# Antibody Fv variants against an archaeal RNA 2',3'-cyclic phosphodiesterase

A phenylalanine projecting from a helix marked the site where an antibody Fv met its target, an archaeal RNA 2',3'-cyclic phosphodiesterase. All structures and all effects of sequence changes were inferred by computation, not measured.

Target: MARRLPRVRLFLALECPGFDSGPLERELGAKPAGSYHVTLAFLGERPDVAAVAEAAAPACTGRLPLALEYRGLGAFHSPKAARVAWVGVHGAGLAELAQALRFATGSQDRPFVGHVTLARFRPPRDVRKLVLRYGHRDCGSGSVERVTLFRSTLQRGGALHEPLFHIDGKGRAGAITV

Starting Fv: VH: QVQLQESGPGLVKPSETLSLTCTVSGFSGSYYIVHWVRQAPGKGLEWLGVITTSGRTFYNTPFTSRLTISVDTSKNQFSLKLSSVTAADTAVYYCARQEGTYFGHWGQGTLVTVSS VL: EIVLTQSPDFQSVTPKEKVTITCRASQSVRTILHWYQQKPDQSPKLLIKHTSELHSGIPSRFSGSGSGTDFTLTINSLEAEDAATYYCQQFDSLPVTFGQGTKLEIK

Predicted structure:
């Protein structure tokens, strides 16, 4: 009989090797993050972290490494009333990896838009001038070798993202050591 | 070792439902992904669809209105139902396990003939 | 959907000769292209995975190459047991697709 576990909020993401936000966070009135990620699948609350890693591992097999390019300031839902400002992420196979992971883990099937979040606005902000100025800016490139399973925990001052597992291109899931 | 075995009736009448079972054994894990592929006599391989042990499916476009793939995890059985069959559905039907992006393990196949 | 077109459809070959079979994809599949051998009344058997990686137990006379849209399966010294139909398969994205097949016969 499996032990009952507390629910956790999980997501699968790529690290962003070679990413350089340049002046963008300052221009947006945001502080540089200590780390950046590209979310591939939002999993929400899941009672069994190991089951999620087991489902995700085959989806990664043969789909890594990926070459990523980071370019262009964009916004959700629109530049006129932005709630999120981001840099676009591009790479052959990136959308297909996201789709494979979403299929394997049963996450919501929304269109994938590869992006690195730089800032969130409450209330929404007009960033049209910044998007026009920086819409094609080169923000670096890099090769990513693994998908990371994160736990998201709400804390005072925002969300804390704890890495739980790395999954490589051979489908090997490794728990992250202390 | 990993084995897949198709079973079901070899003869199905036109307009009826073709129903097959794939029994999977020899796995050490609890999660796997099974595909169905068919081959009409003298013809090539035609991919039908995929299912995970959690029950998520994707069907090839020509079959979305007629095909149902399901799983019974307690029996390690995957089922295929194809409704409203015609002679064009006469084929050898295979189940295969996904390994990364390829199929390393296939069942032996079962011939289904659609004939009045 | 990604269409895979093999060439030739059929080839009659002499033992010990070199044989090449091509597979062209309608759009890039990167290196996510695999090759299968199927003998009469048998299930497909995996030969080459990820374009060029020989599957366990497959003789070294088989090799694969290519990337993007153009792929080749090579049999460097054909043996009589290699008479079969050969298929390429992609899974860069759903739906999975196969080439139409290439039948090799021994003269």
């Amino acid at each position: 009989m499996a032990r009952r576990l507390p629910r956790v909020r999980l997501f699968l993401a790529l690290e962003c090797p070679g990413f350089d936000s340049g002046p963008l966070e300052r221009e947006l009135g945001a502080k540089p993050a200590g780390s950046y990620h590209v979310t591939l699948a939002f999993l929400g609350e899941r009672p069994d972290v190991a089951a999620v890693a087991e489902a995700a591992a085959p989806a990664c097999t043969g789909r890594l490494p990926l070459a990523l390019e980071y370019r262009g300031l964009g916004a959700f839902h629109s530049p006129k009333a932005a709630r999120v400002a981001w840099v676009g992420v591009h790479g052959a196979g990136l959308a297909e990896l996201a789709q494979a992971l979403r299929f394997a883990t049963g996450s919501q099937d929304r269109p994938f838009v590869g992006h690195v979040t730089l800032a969130r606005f409450r209330p929404p902000r007009d960033v049209r001038k910044l998007v026009l100025r920086y819409g094609h800016r080169d923000c670096g490139s890099g090769s990513v070798e693994r998908v990371t399973l994160f736990r998201s925990t709400l804390q005072r001052g925002g969300a804390l993202h704890e890495p739980l597992f790395h999954i490589d291109g051979k489908g090997r899931a490794g728990a992250i050591t202390v | 070792q990993v084995q897949l075995q198709e079973s079901g009736p070899g003869l199905v009448k036109p307009s009826e439902t073709l129903s097959l079972t794939c029994t999977v054994s020899g796995f050490s894990g609890s999660y796997y992904i099974v595909h169905w592929v068919r081959q009409a006599p003298g013809k090539g391989l035609e991919w039908l669809g995929v299912i995970t042990t959690s029950g998520r499916t994707f069907y090839n476009t020509p079959f979305t209105s007629r095909l149902t793939i399901s799983v019974d995890t307690s029996k390690n059985q995957f089922s295929l139902k194809l409704s409203s069959v015609t002679a064009a559905d006469t084929a050898v039907y295979y189940c295969a396990r996904q390994e990364g992006t390829y199929f390393g393990h296939w069942g032996q196949g079962t011939l289904v003939t659609v004939s009045s | 959907e990604i269409v895979l077109t093999q060439s030739p459809d059929f080839q009659s070959v002499t033992p010990k000769e070199k044989v090449t079979i091509t597979c062209r994809a309608s759009q890039s599949v990167r290196t996510i292209l695999h090759w299968y051998q199927q003998k009469p009344d048998q299930s497909p058997k995996l030969l080459i995975k990820h374009t060029s990686e020989l599957h366990s137990g497959i003789p070294s006379r088989f090799s694969g190459s290519g990337s993007g849209t153009d792929f080749t399966l090579t049999i460097n010294s054909l043996e009589a047991e290699d008479a079969a139909t050969y298929y390429c398969q992609q899974f860069d994205s759903l739906p999975v697709t196969f080439g139409q097949g290439t039948k090799l016969e021994i003269k």

Numbering ran sequentially along each chain, without an antibody scheme. Initially, the heavy chain covered that phenylalanine, target F103, while the light-chain backbone hydrogen-bonded to target R63 in a nearby loop. Each replacement was made in the best design so far, called the reference, and compared with it.

## Trial 1: heavy-chain T52N

Heavy-chain T52, in CDR-H2, rested against target F103. With T52N, the modelled complex seemed more tightly bound, and the variant became the reference. Asparagine kept the contact and added a hydrogen bond to the F103 backbone, which probably explained the gain.

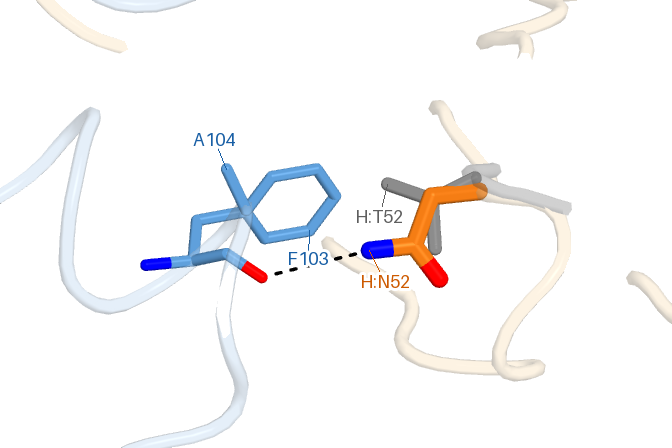
Heavy-chain T52N beside target F103 and A104, with the old side chain gray, the new one orange and target residues blue. The close-ups each come from a single predicted structure, whose polar contacts are dashed; the description keeps to bonds found in a majority of the models.

## Trial 2: light-chain I32V

Light-chain I32, in CDR-L1, grazed target G62 and R63. I32V amounted to a large downgrade in predicted binding and was dropped. No reliable pose emerged, and the faint original contacts did not explain why one methyl group mattered so much.

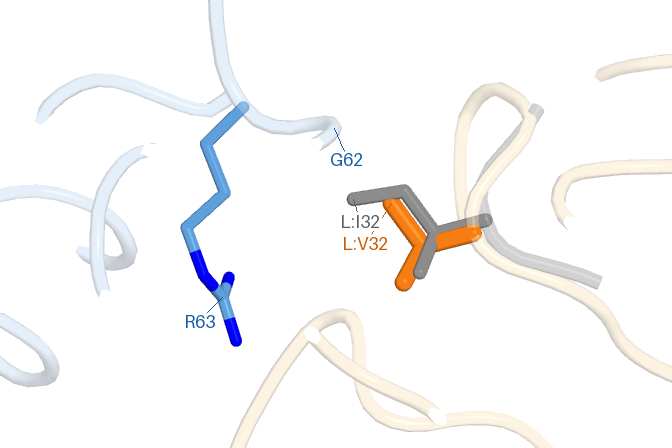
Light-chain I32V beside target G62 and R63.

## Trial 3: light-chain H50Y

Light-chain H50, in CDR-L2, only just reached target G62. Given H50Y, the Fv was expected to bind about equally well, so histidine stayed. The larger ring lay against G62, apparently to little benefit.

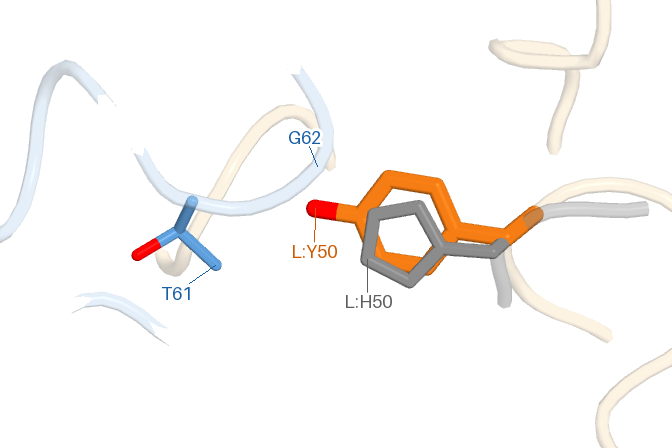
Light-chain H50Y beside target T61 and G62.

## Trial 4: heavy-chain N52L

Heavy-chain N52 touched target F103 and hydrogen-bonded to its backbone. The prediction flagged N52L as probably far looser than the reference, and asparagine was retained. The variant could not be placed with confidence. Leucine is similar in size but has no hydrogen-bonding side chain; together with the threonine result, this suggested a need for a polar group able to reach the target backbone.

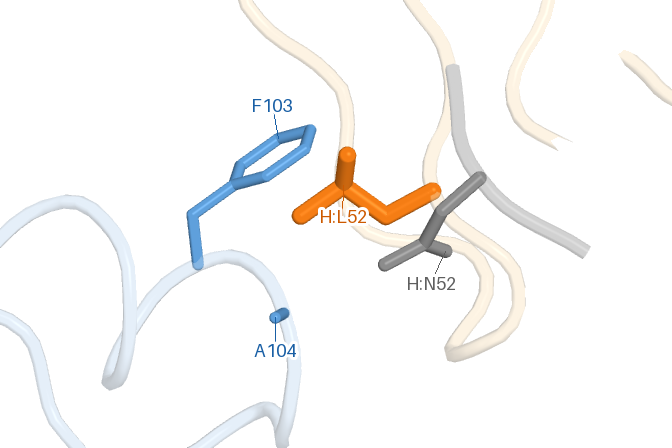
Heavy-chain N52L, laid onto the earlier design's pose, beside target F103 and A104.

## Trial 5: heavy-chain R56S

Serine replaced heavy-chain R56, a CDR-H2 residue that leaned on target F103. The computed outcome for binding was a steep decline, and arginine stayed. No dependable pose was obtained. This reference may have relied on the long side chain to help cover F103.

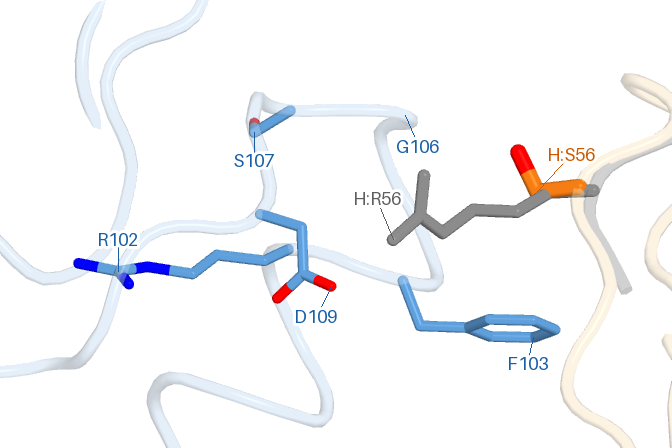
Heavy-chain R56S near target R102, F103 and D109.

## Trial 6: light-chain D92F

Light-chain D92, in CDR-L3, bonded to target R63 through its backbone but held its negative charge near target E96. With D92F, the modelled complex seemed far more tightly bound, and the replacement was carried forward.

Phenylalanine preserved the backbone hydrogen bond and settled against target G93 and E96, probably exchanging charge repulsion for useful packing. The pose also shifted. Heavy-chain Y31 gained a hydrogen bond to target R46 and contact with target A51 and T105, while heavy-chain S30 lost its bond to target E54. Light-chain R30 lost contact with target A92 and escaped a like-charge approach to R63. These rearrangements may have contributed.

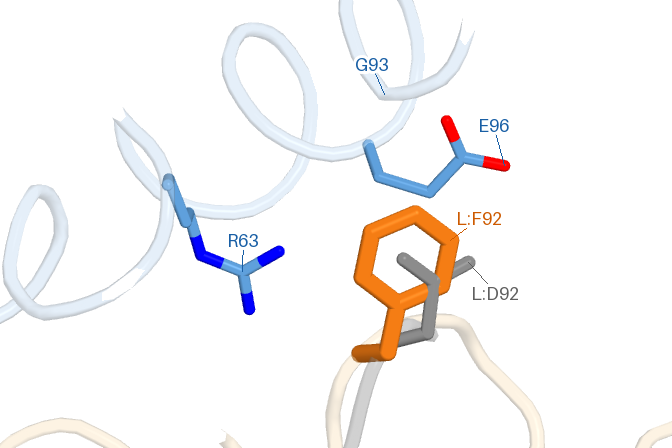
Light-chain D92F beside target R63, G93 and E96.

## Trial 7: heavy-chain R56E

Heavy-chain R56 now touched target F103 and formed a salt bridge with target D109, but lay near the positive target R102. R56E was roughly neutral for predicted binding and was not kept. Glutamate lay against target G106 and Q108, and light-chain S93 lost contact with target E96. Relief of repulsion may have offset the lost interactions.

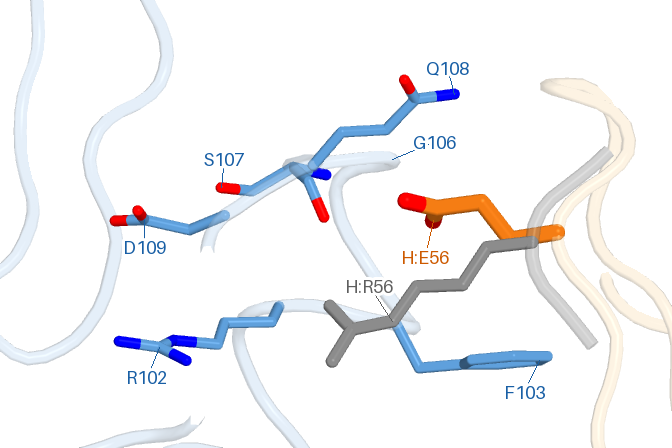
Heavy-chain R56E near target R102, F103, G106, Q108 and D109.

## Trial 8: heavy-chain I33V

Heavy-chain I33, in CDR-H1, sat against target F103. Given I33V, the Fv was expected to bind better, and this became the reference. Valine still met F103. Elsewhere, heavy-chain S54 gained a backbone hydrogen bond to target Q108, while heavy-chain R56 lost its packing and salt bridge with target D109. The smaller side chain possibly let the neighbouring loop seat better.

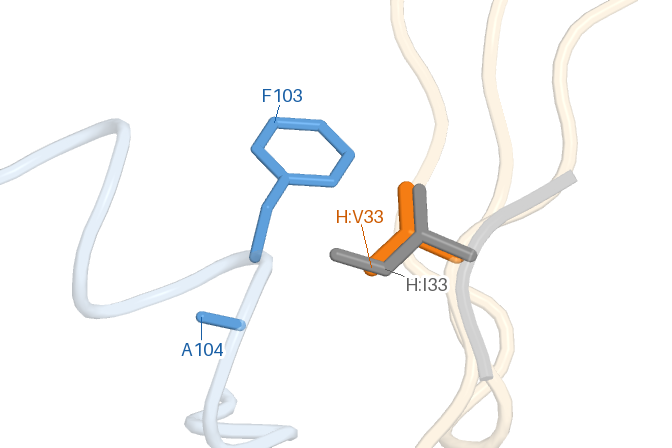
Heavy-chain I33V beside target F103 and A104.

## Trial 9: heavy-chain R56Y

Heavy-chain R56, still against target F103 and near target R102, now hydrogen-bonded to the backbone of target D109. The prediction flagged R56Y as probably indistinguishable from the reference, which stood. Tyrosine rested on target Q108, and heavy-chain F58 made fuller contact with F103, perhaps compensating for the arginine.

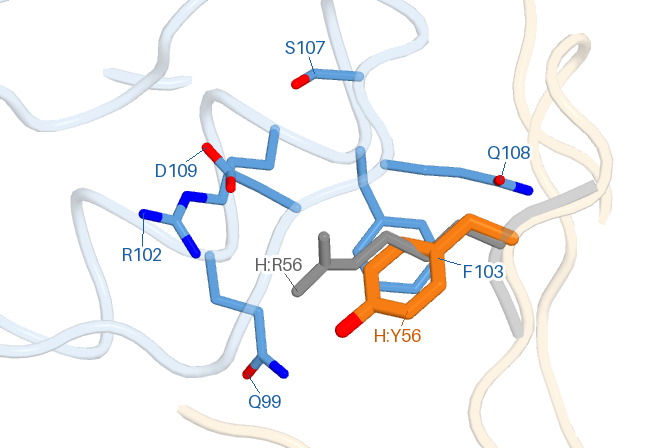
Heavy-chain R56Y near target R102, F103, Q108 and D109.

## Trial 10: heavy-chain R56A

Alanine replaced heavy-chain R56, removing the long side chain that reached target F103 and D109. Computed binding was essentially unchanged, and arginine remained. Alanine merely brushed target F103 and Q108. Its tolerance, like that of glutamate and tyrosine, argued against a fixed need for length or charge. Serine had been tested before light-chain D92F, when the interface may have been more fragile, though the contacts did not settle this.

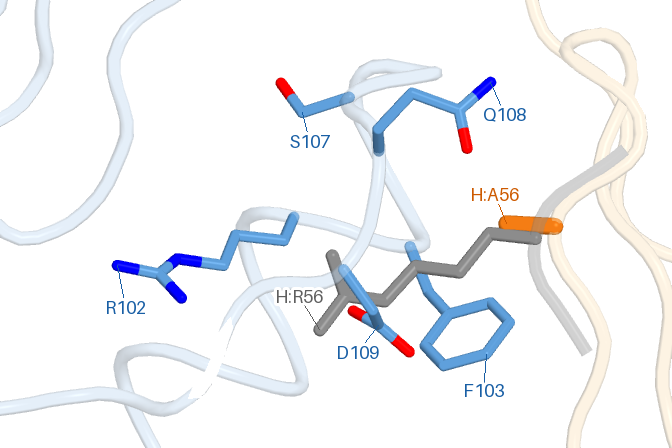
Heavy-chain R56A near target F103, Q108 and D109.

## Trial 11: heavy-chain F58L

Heavy-chain F58, in CDR-H2, made glancing contact with target Q99 and F103. With F58L, the modelled complex seemed about as tightly bound, and the reference was unchanged. Leucine skimmed the same residues, suggesting that the ring contributed little.

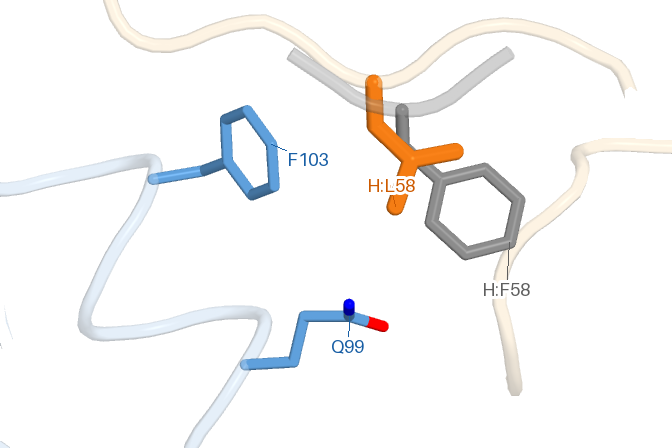
Heavy-chain F58L beside target Q99 and F103.

## Trial 12: light-chain F92Y

Light-chain F92 lay against target G93 and E96, its backbone bonded to target R63. F92Y counted as neutral for predicted binding and was not adopted. Tyrosine kept the R63 and E96 contacts and hydrogen-bonded to the G93 backbone. That bond may only have repaid the cost of stripping water from the hydroxyl.

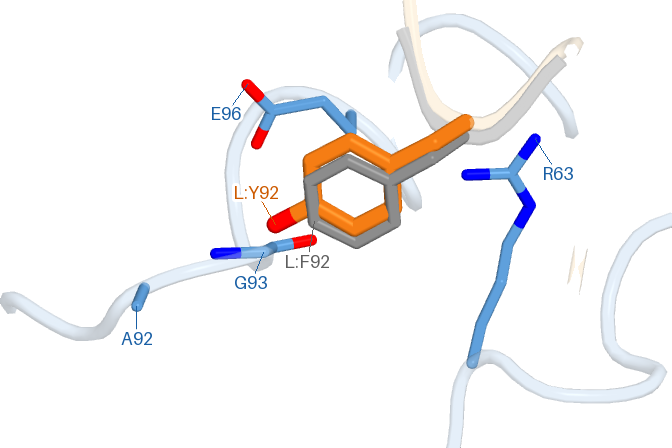
Light-chain F92Y beside target R63, G93 and E96.

## Trial 13: heavy-chain T101K

Heavy-chain T101, in CDR-H3, lightly contacted target R63. Given T101K, the Fv was expected to bind far worse, so threonine stayed. The pose was too uncertain to interpret, but a long, positive side chain could have crowded the target loop or repelled R63.

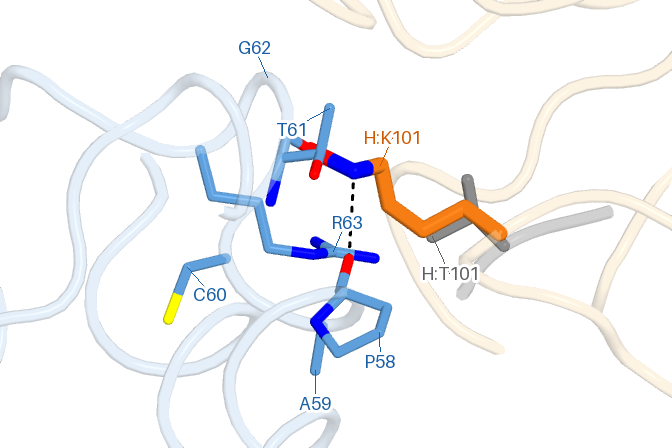
Heavy-chain T101K near target P58 through R63.

## Trial 14: heavy-chain V50W

Heavy-chain V50, in CDR-H2, abutted target F103. The prediction flagged V50W as probably far looser than the reference, and valine was retained. Tryptophan still touched F103, but heavy-chain Y31 lost contact with target A51, and heavy-chain S54 lost its packing against target G106 and its bond to target Q108. The bulky ring probably pushed these loops away.

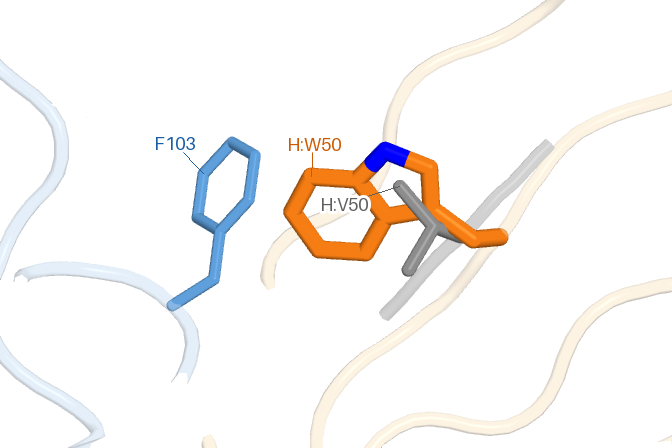
Heavy-chain V50W beside target F103.

## Heavy-chain I33V and T52N with light-chain D92F

The best design carried these three replacements. It had a confidently modelled interface and was predicted to bind far better than the starting Fv.

Final Fv: VH: QVQLQESGPGLVKPSETLSLTCTVSGFSGSYYVVHWVRQAPGKGLEWLGVINTSGRTFYNTPFTSRLTISVDTSKNQFSLKLSSVTAADTAVYYCARQEGTYFGHWGQGTLVTVSS VL: EIVLTQSPDFQSVTPKEKVTITCRASQSVRTILHWYQQKPDQSPKLLIKHTSELHSGIPSRFSGSGSGTDFTLTINSLEAEDAATYYCQQFFSLPVTFGQGTKLEIK

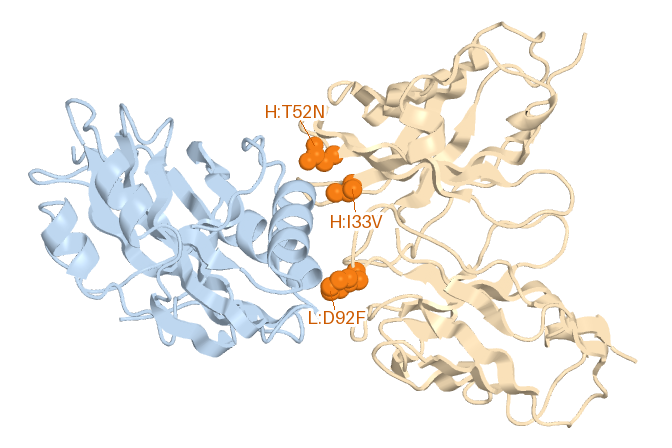
The final complex, with the target pale blue, the Fv pale orange and the side chains that differed from the start as orange spheres.

Around target F103, the predictions favored compact hydrophobic side chains at heavy-chain positions 33 and 50, and an asparagine at 52 that could bond to the target backbone. Heavy-chain Y31 and S54 added flanking hydrogen bonds but were never varied. Heavy-chain positions 56 and 58 tolerated the replacements tried once light-chain F92 was present.

In the light chain, the predictions favored an uncharged aromatic ring at position 92 against target G93 and E96, and isoleucine over valine at 32. Backbone hydrogen bonds from light-chain F91 and F92 held target R63. The features they disfavored were an acid beside target E96, lysine near target R63, leucine at heavy-chain 52 and a bulky ring at heavy-chain 50.